# Substitutions in a nanobody modelled against a CRM domain-containing protein

A glutamine in a loop of the target offers both a polar amide for hydrogen bonding and a short carbon stem to pack against. Near it lie a partly hydrophobic helix face and several charged side chains. The target is a CRM domain-containing protein from Cerasicoccus, possibly a single domain of it, and the binder is a 114-residue nanobody. All structures here are computed, and every statement about binding is a prediction from those models rather than a measurement.

Target sequence: MLTSAEKKKLRGMAQRLPNHAHVGKLGLTDSLVAELELMLKRQQLVKVKFIVDRDAMKAVISDIEQRTTCECVGHVGKTAAFYRAKPKTEAEAK

Starting nanobody: QVQLVESGGGLVQVGGSLRLSCVVSGSIFGLATVGWYRQAPGKRREMVADIDILDSTTYAGSVKGRFTISRDNAKKTSYLQMNNVKPEDTGVYYCRLEGPHDYWGQGTQVTVSS

Structure prediction before any mutation:
């Protein structure tokens, strides 16, 4: 799992990122999960904008972490950043 | 527009050392995984090393202990230090920037001679 120092570094990086995905009133749909999965395979840090209330946002954050095996490194207002480590395999090219 | 330019290739004797550089322009360099790949004639391009946004490194088994990848975010440059080179290290070396888009350089030739 990420250390506190690593999370702080990732939060700093996330401030300069655009929103890569949005969660609206339909919540975390299967198609949005598939989209997040593809983005996390291509980049280790993804920023998500939430167009829902704060209680719903907290639930969706947890759901994203579980379904895509990633870690929320923090949130500001209704945006959150998610990190997933690159799989460590010898000689694998992706 | 993002451009990657490799340099530092050339002729090196078996057991020698060589350092490759990859300079990146027009991107947010520190937000992507930088990789080095190589291709020998008649073979597929293979991963040699990469370094992620937290500076965690991964190496192909064939180069582990001999090659070192690093990066300097201020210079937007990645380095591949090649030590104790072997004939099988001969090939064209490419840098790759992995992110929302996948970018490759044009490559630099490394030739290991005895």
């Amino acid at each position: 799992m990420l250390t506190s120092a690593e999370k702080k570094k990732l939060r700093g990086m996330a401030q300069r990122l655009p929103n890569h995905a949005h969660v609206g009133k339909l919540g975390l749909t299967d198609s949005l999960v598939a989209e997040l999965e593809l983005m996390l395979k291509r980049q280790q840090l993804v920023k998500v904008k939430f167009i829902v209330d704060r209680d719903a946002m907290k639930a969706v954050i947890s759901d994203i972490e579980q379904r895509t095996t990633c870690e929320c490194v923090g949130h500001v207002g209704k945006t959150a950043a998610f990190y997933r480590a690159k799989p460590k395999t010898e000689a694998e090219a992706k | 527009q993002v451009q990657l330019v490799e340099s530092g290739g050339g002729l090196v004797q078996v057991g020698g050392s060589l350092r490759l550089s990859c300079v990146v322009s027009g991107s947010i360099f520190g937000l992507a995984t930088v990789g080095w790949y190589r291709q020998a004639p008649g073979k597929r391009r293979e991963m040699v090393a990469d370094i992620d946004i937290l500076d965690s490194t991964t190496y192909a088994g064939s180069v582990k202990g001999r090659f070192t990848i690093s990066r300097d975010n201020a210079k937007k440059t990645s380095y591949l230090q090649m030590n104790n080179v072997k004939p099988e290290d001969t090939g064209v070396y490419y840098c790759r920037l992995e992110g929302p888009h996948d970018y490759w350089g044009q490559g630099t030739q490394v030739t290991v001679s005895s």

Residues are numbered sequentially along each chain, without an antibody numbering scheme. The glutamine is target Q44, and in the starting model it hydrogen-bonds with binder T33, D52 and the backbone of I53. Binder L31, I53 and L54 cover a patch formed by target L10, M13, L17 and Y83, while binder D50 and E98 form salt bridges with target K86. Each mutant is made from the running best, initially the starting design, and compared with it.

## The hydrophobic patch and CDR3

With L31Y+I53Y, predicted affinity decreases sharply. Binder L31, in CDR1, normally packs against target M13 and L17, and I53, in CDR2, against L10 and Q44. The mutant cannot be placed on the target with confidence, so the tyrosines' contacts are unknown. Either ring could crowd the patch, but the pair does not show which is responsible.

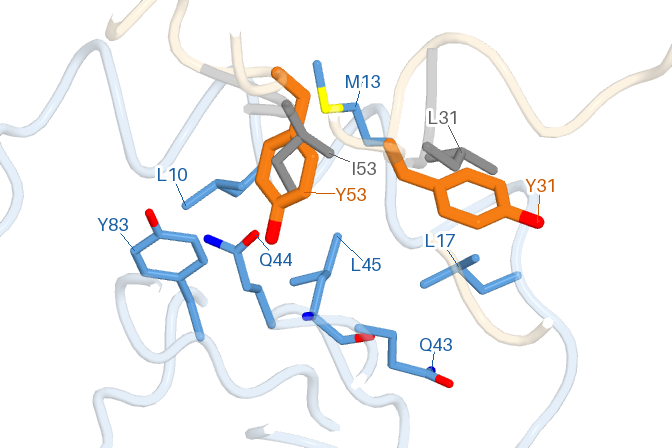
L31Y+I53Y beside target L10, M13, L17 and Q44, with old side chains gray, new ones orange and target residues blue. The close-ups each come from a single predicted structure, whose polar contacts are dashed; only those that persist from model to model count as bonds in the text.

L54H+P100V ranks far worse. In the running best, L54 of CDR2 lies against target L10 and Y83, and P100 of CDR3 against Q43. Histidine brings polarity to a hydrophobic contact, while valine removes proline's constraint on the loop. No reliable complex emerges, and either change could be the cause.

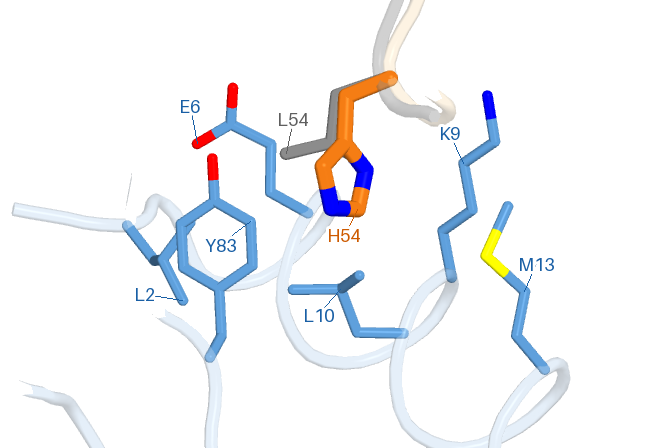
L54H, laid onto the earlier design's pose, near target E6, L10 and Y83.

G99E is predicted to weaken binding. This CDR3 glycine only grazes target R42 and Q43. A glutamate might seem a natural partner for the arginine, but the model finds no dependable binding mode. The loop may need glycine's small size or backbone freedom more than it needs a charge.

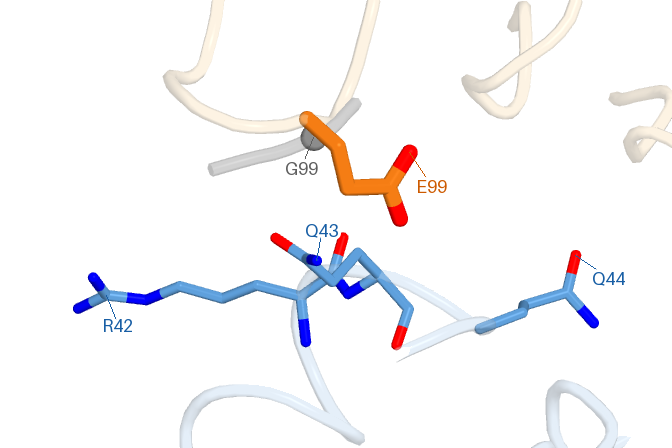
G99E, laid onto the earlier design's pose, beside target R42, Q43 and Q44.

## Around target Q44 and K86

With D52R, the modelled interface deteriorates. The CDR2 aspartate both packs against target Q44 and hydrogen-bonds with it, whereas the arginine mutant has no well-defined position on the target. A long, positive side chain plausibly fits poorly in a place suited to a short acceptor, especially with target K86 nearby.

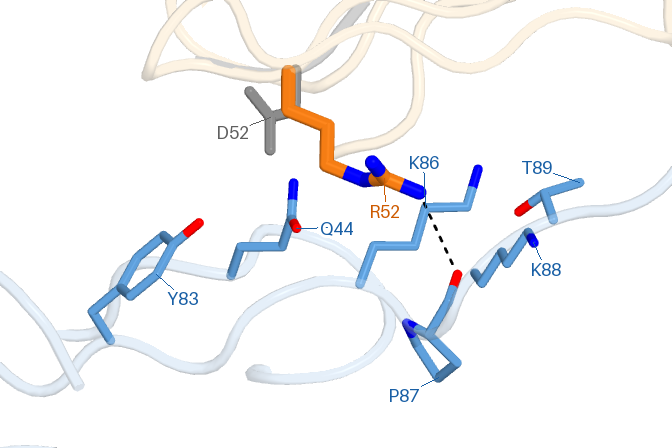
D52R among target Q44, Y83, K86 and K88.

D50F+D52Y is expected to reduce affinity. It removes the CDR2 carboxylates that engage target K86 and Q44, respectively, and leaves the docking uncertain. Aromatic rings are probably poor replacements in this polar area, although their separate effects are not resolved here.

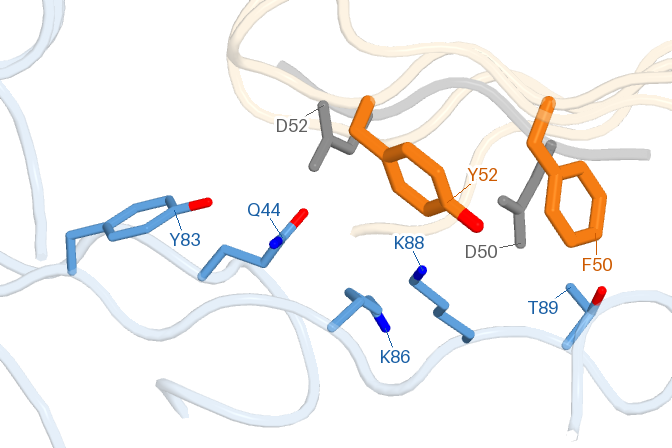
D50F+D52Y near target Q44, Y83 and K86.

D52L+G99D ranks much worse. Leucine resembles aspartate in shape but cannot make its hydrogen bond to target Q44, and position 99 again receives an acid close to target R42. The complex is too uncertain to interpret, but both positions have already fared poorly when changed alone.

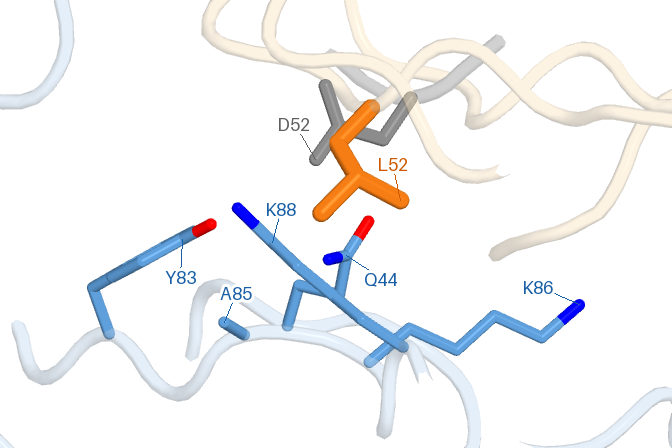
D52L beside target Q44, Y83 and K86.

For I53L+G99L, predicted affinity decreases. Leucine keeps the hydrophobicity of I53, which rests on target L10 and Q44, but moves the branch point of the side chain. With no trustworthy pose, that subtle change cannot be separated from the bulk added at G99.

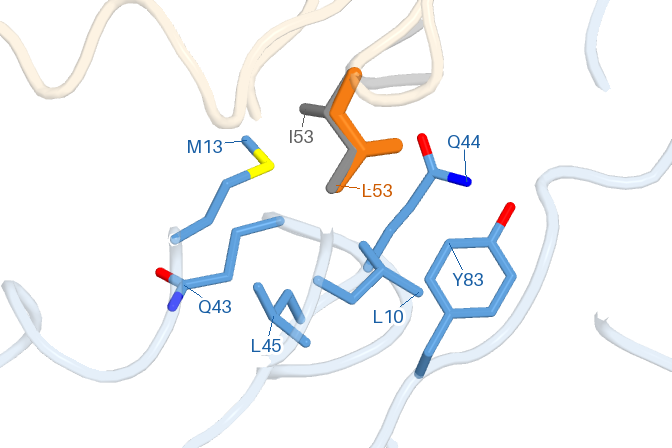
I53L next to target L10, M13, Q44 and Y83.

The modelled interface deteriorates with D50P+Y59T. Proline cannot preserve the salt bridge from D50 to target K86, and it may distort the binder's backbone. Y59, also in CDR2, has no persistent target contact, which makes D50P the likelier cause, though the mutant's placement is unresolved.

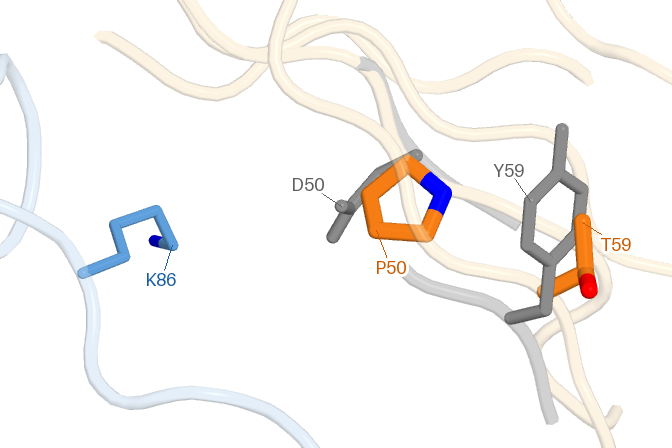
D50P+Y59T, shown with target K86.

L31R+I53M is predicted to weaken binding. Arginine puts a charge where leucine meets target M13 and L17, and methionine replaces the compact isoleucine at target L10 and Q44 with a flexible chain. Either could loosen the packing, but the model settles on no clear arrangement. The starting design remains the running best.

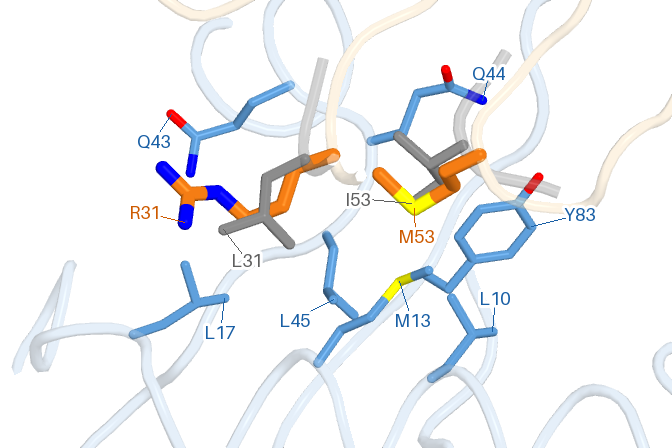
L31R+I53M over target L10, M13, L17 and Q44.

## CDR3 at target M39, R42 and Q43

With P100F, predicted affinity increases greatly. Proline packs only against target Q43, whereas phenylalanine also reaches H20 in a loop and M39 in a helix. The binder backbone at both G99 and F100 now hydrogen-bonds with target R42. Further away, binder L31 gains packing against target R16, and framework M47 against target A91.

This single substitution accounts for the gain, probably because the ring covers surface that proline cannot reach and the loop settles against R42. P100F is carried forward into the running best.

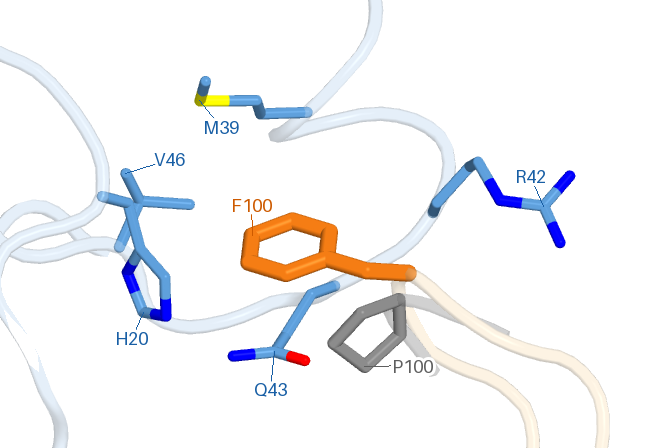
P100F among target H20, M39, R42, Q43 and V46.

G99V+D102I is expected to reduce affinity substantially. V99 packs against target Q43, but the glycine's backbone hydrogen bond to target R42 disappears. So does the salt bridge from binder D102 to R42, and I102 finds no lasting contact. Binder F100 also loses target M39, and L31 loses R16. The added hydrophobic contact appears to be poor compensation for releasing the arginine.

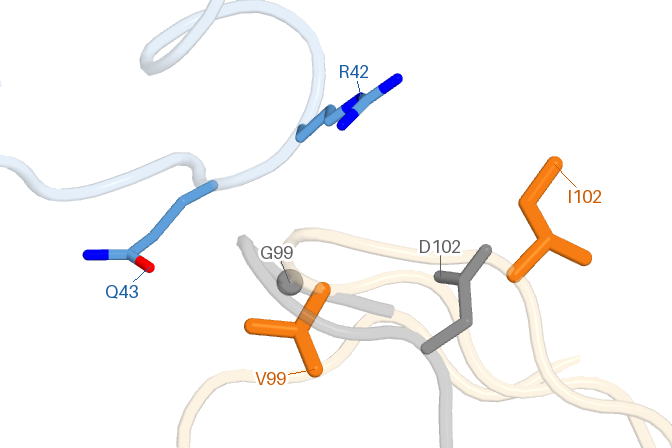
G99V+D102I beside target R42 and Q43.

I53Y+F100L ranks far worse. In the running best, I53 nestles among target L10, M13, Q44 and Y83, and F100 spans H20, M39 and Q43. Tyrosine may be too large for the first site and leucine too small for the second. The mutant yields no credible complex in which to check either idea.

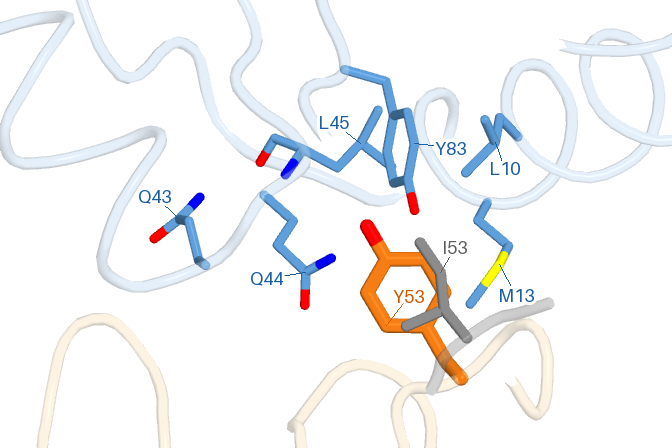
I53Y against target L10, M13, Q44 and Y83.

## CDR1 and CDR2 along the target's first helix and Q44 loop

With G30W+L54Y, the modelled interface deteriorates markedly. G30 of CDR1 only brushes target M13, while L54 fits against target E6, L10 and Y83. Both substitutions add large rings beside the helix and may prevent a close approach, but the mutant's orientation is undetermined.

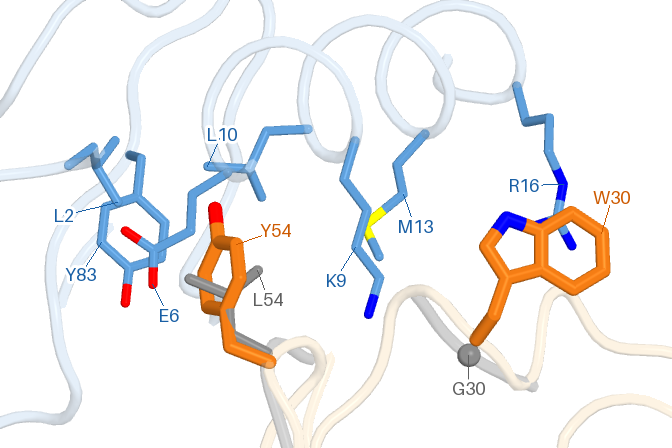
G30W+L54Y, laid onto the earlier design's pose, near target E6, L10, M13 and Y83.

T33I+T58S is predicted to strengthen binding. In CDR1, isoleucine gives up threonine's hydrogen bond to target Q44 and instead packs against Q44 and K86. Position 58 in CDR2 remains marginal, its faint contact shifting from target E92 to K88. Binder L31 loses its packing on target R16, and M47 its packing on A91.

The carbon stems of glutamine and lysine can support a hydrophobic neighbour, so T33I is the more plausible contributor, although it is not tested alone. Both substitutions join the running best.

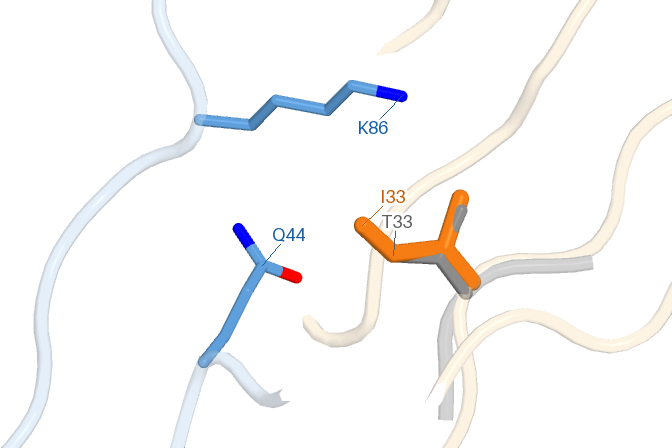
T33I beside target Q44 and K86.

L31Y+S56K is expected to enhance affinity. Y31 retains leucine's packing against target M13 and L17 and adds a hydrogen bond to the M13 backbone. In CDR2, K56 exchanges serine's hydrogen bond to target K88 for a salt bridge with E6 on the helix. Both new contacts make chemical sense, so the credit stays shared, and both substitutions are carried forward.

Tyrosine is thus tolerated at position 31 in this background. That points toward I53Y as the difficulty in the earlier L31Y+I53Y mutant, though the binder has since changed elsewhere.

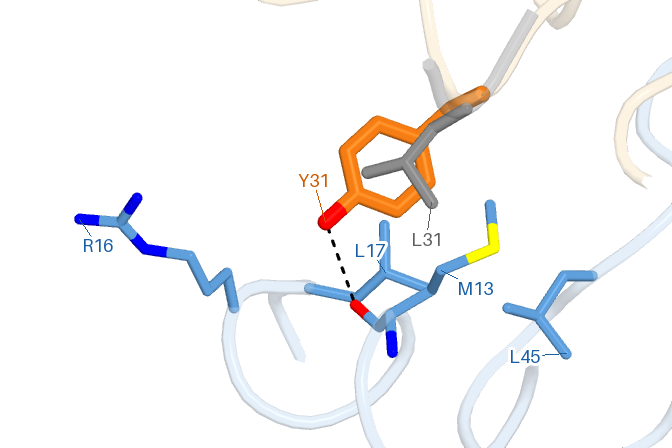
L31Y alongside target M13, R16 and L17.

For I53Q+Y59I, predicted affinity decreases steeply. Q53 hydrogen-bonds with target Q44, Y83 and the Q43 backbone, but of isoleucine's packing partners it keeps only M13. Binder Y31 loses both its packing and its hydrogen bond at target M13, and D52 no longer packs against Q44. Position 59 barely reaches the target's C-terminal end before or after. The likely lesson is that extra hydrogen bonds do not replace a close hydrophobic fit at position 53.

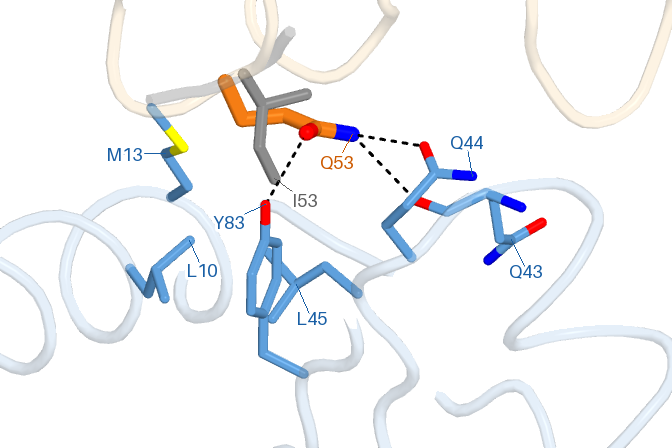
I53Q among target L10, M13, Q43, Q44 and Y83.

I53R+D55H is predicted to weaken binding considerably. Arginine brings a charge into the largely nonpolar site around target L10, M13 and Y83, while histidine removes the CDR2 carboxylate that pairs with target K9. Both are plausible liabilities, and the model offers no firm pose to distinguish them.

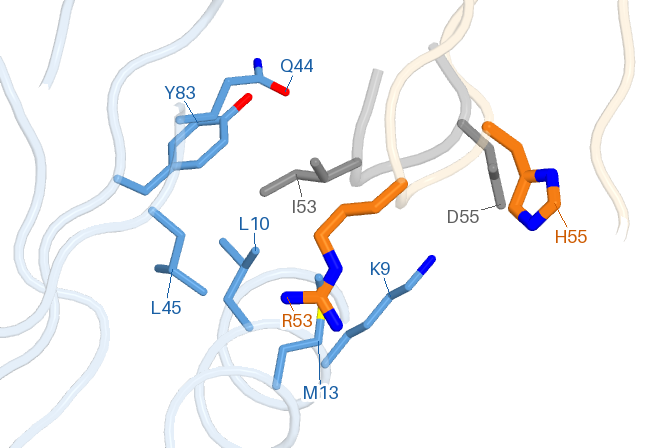
I53R+D55H, laid onto the earlier design's pose, near target K9, L10, M13 and Y83.

Y31F+L54F ranks much worse. Phenylalanine lacks the hydroxyl with which Y31 probably bonds to the target's M13 backbone, and at position 54 it places another ring where leucine meets target E6, L10 and Y83. The binding geometry becomes uncertain. Histidine, tyrosine and phenylalanine at 54 all appear in poorer mutants, suggesting limited room for rings, though each comes with a second substitution.

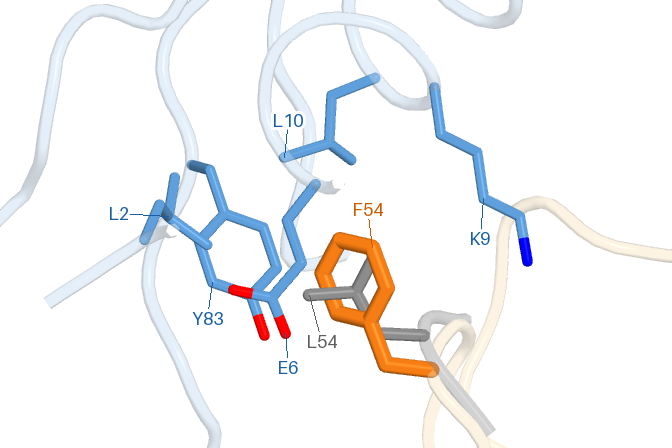
L54F next to target E6, L10 and Y83.

## Between target Q44 and K86

With D52Y, the modelled interface deteriorates sharply. Tyrosine abandons the aspartate's hydrogen bond and packing at target Q44 and leans on K86 instead. The salt bridge from binder D50 to K86 is lost as well. The ring therefore seems to disrupt a neighbouring interaction as well as its own, and as a lone substitution it gives direct support for keeping aspartate here.

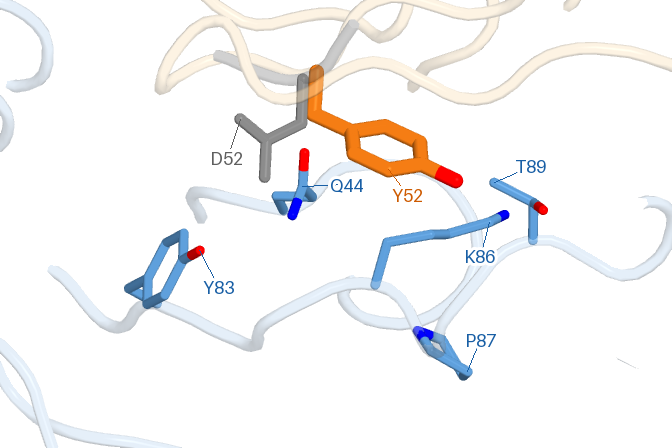
D52Y among target Q44, Y83 and K86.

## The assembled interface

The best design overall carries L31Y+T33I+S56K+T58S+P100F. It ranks far better than the starting design, and its interface is predicted with confidence.

Final nanobody: QVQLVESGGGLVQVGGSLRLSCVVSGSIFGYAIVGWYRQAPGKRREMVADIDILDKTSYAGSVKGRFTISRDNAKKTSYLQMNNVKPEDTGVYYCRLEGFHDYWGQGTQVTVSS

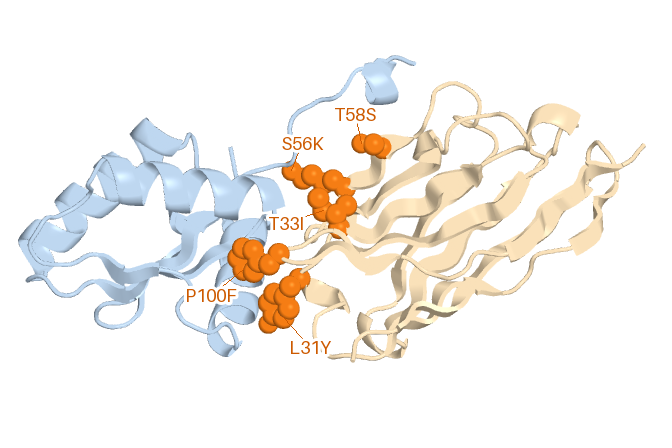
The whole final complex, with the target pale blue, the binder pale orange and the side chains that differ from the start as orange spheres.

The predictions favor an aromatic ring at binder position 100, where phenylalanine finally covers target H20, M39, Q43 and V46. This is the only gain traced to a single substitution. They also favor leaving the adjacent G99 unchanged, since every mutant with a side chain there ranks worse.

On the patch formed by target L10, M13 and Y83, the models prefer branched aliphatic side chains, I53 and L54. Rings at either position, and polar or charged replacements at 53, are best avoided, with the caution that all were tried in pairs. At the edge of the patch, Y31 combines packing with a hydrogen bond to the target backbone.

Around target Q44 and K86, the predictions favor the short acid D52 for the glutamine, D50 and E98 for the lysine, and hydrophobic I33 against both. Along the helix, binder D55 and K56 complement target K9 and E6. Bulky or positive replacements for D52 should be avoided, as should trading the established salt bridges for hydrophobic bulk.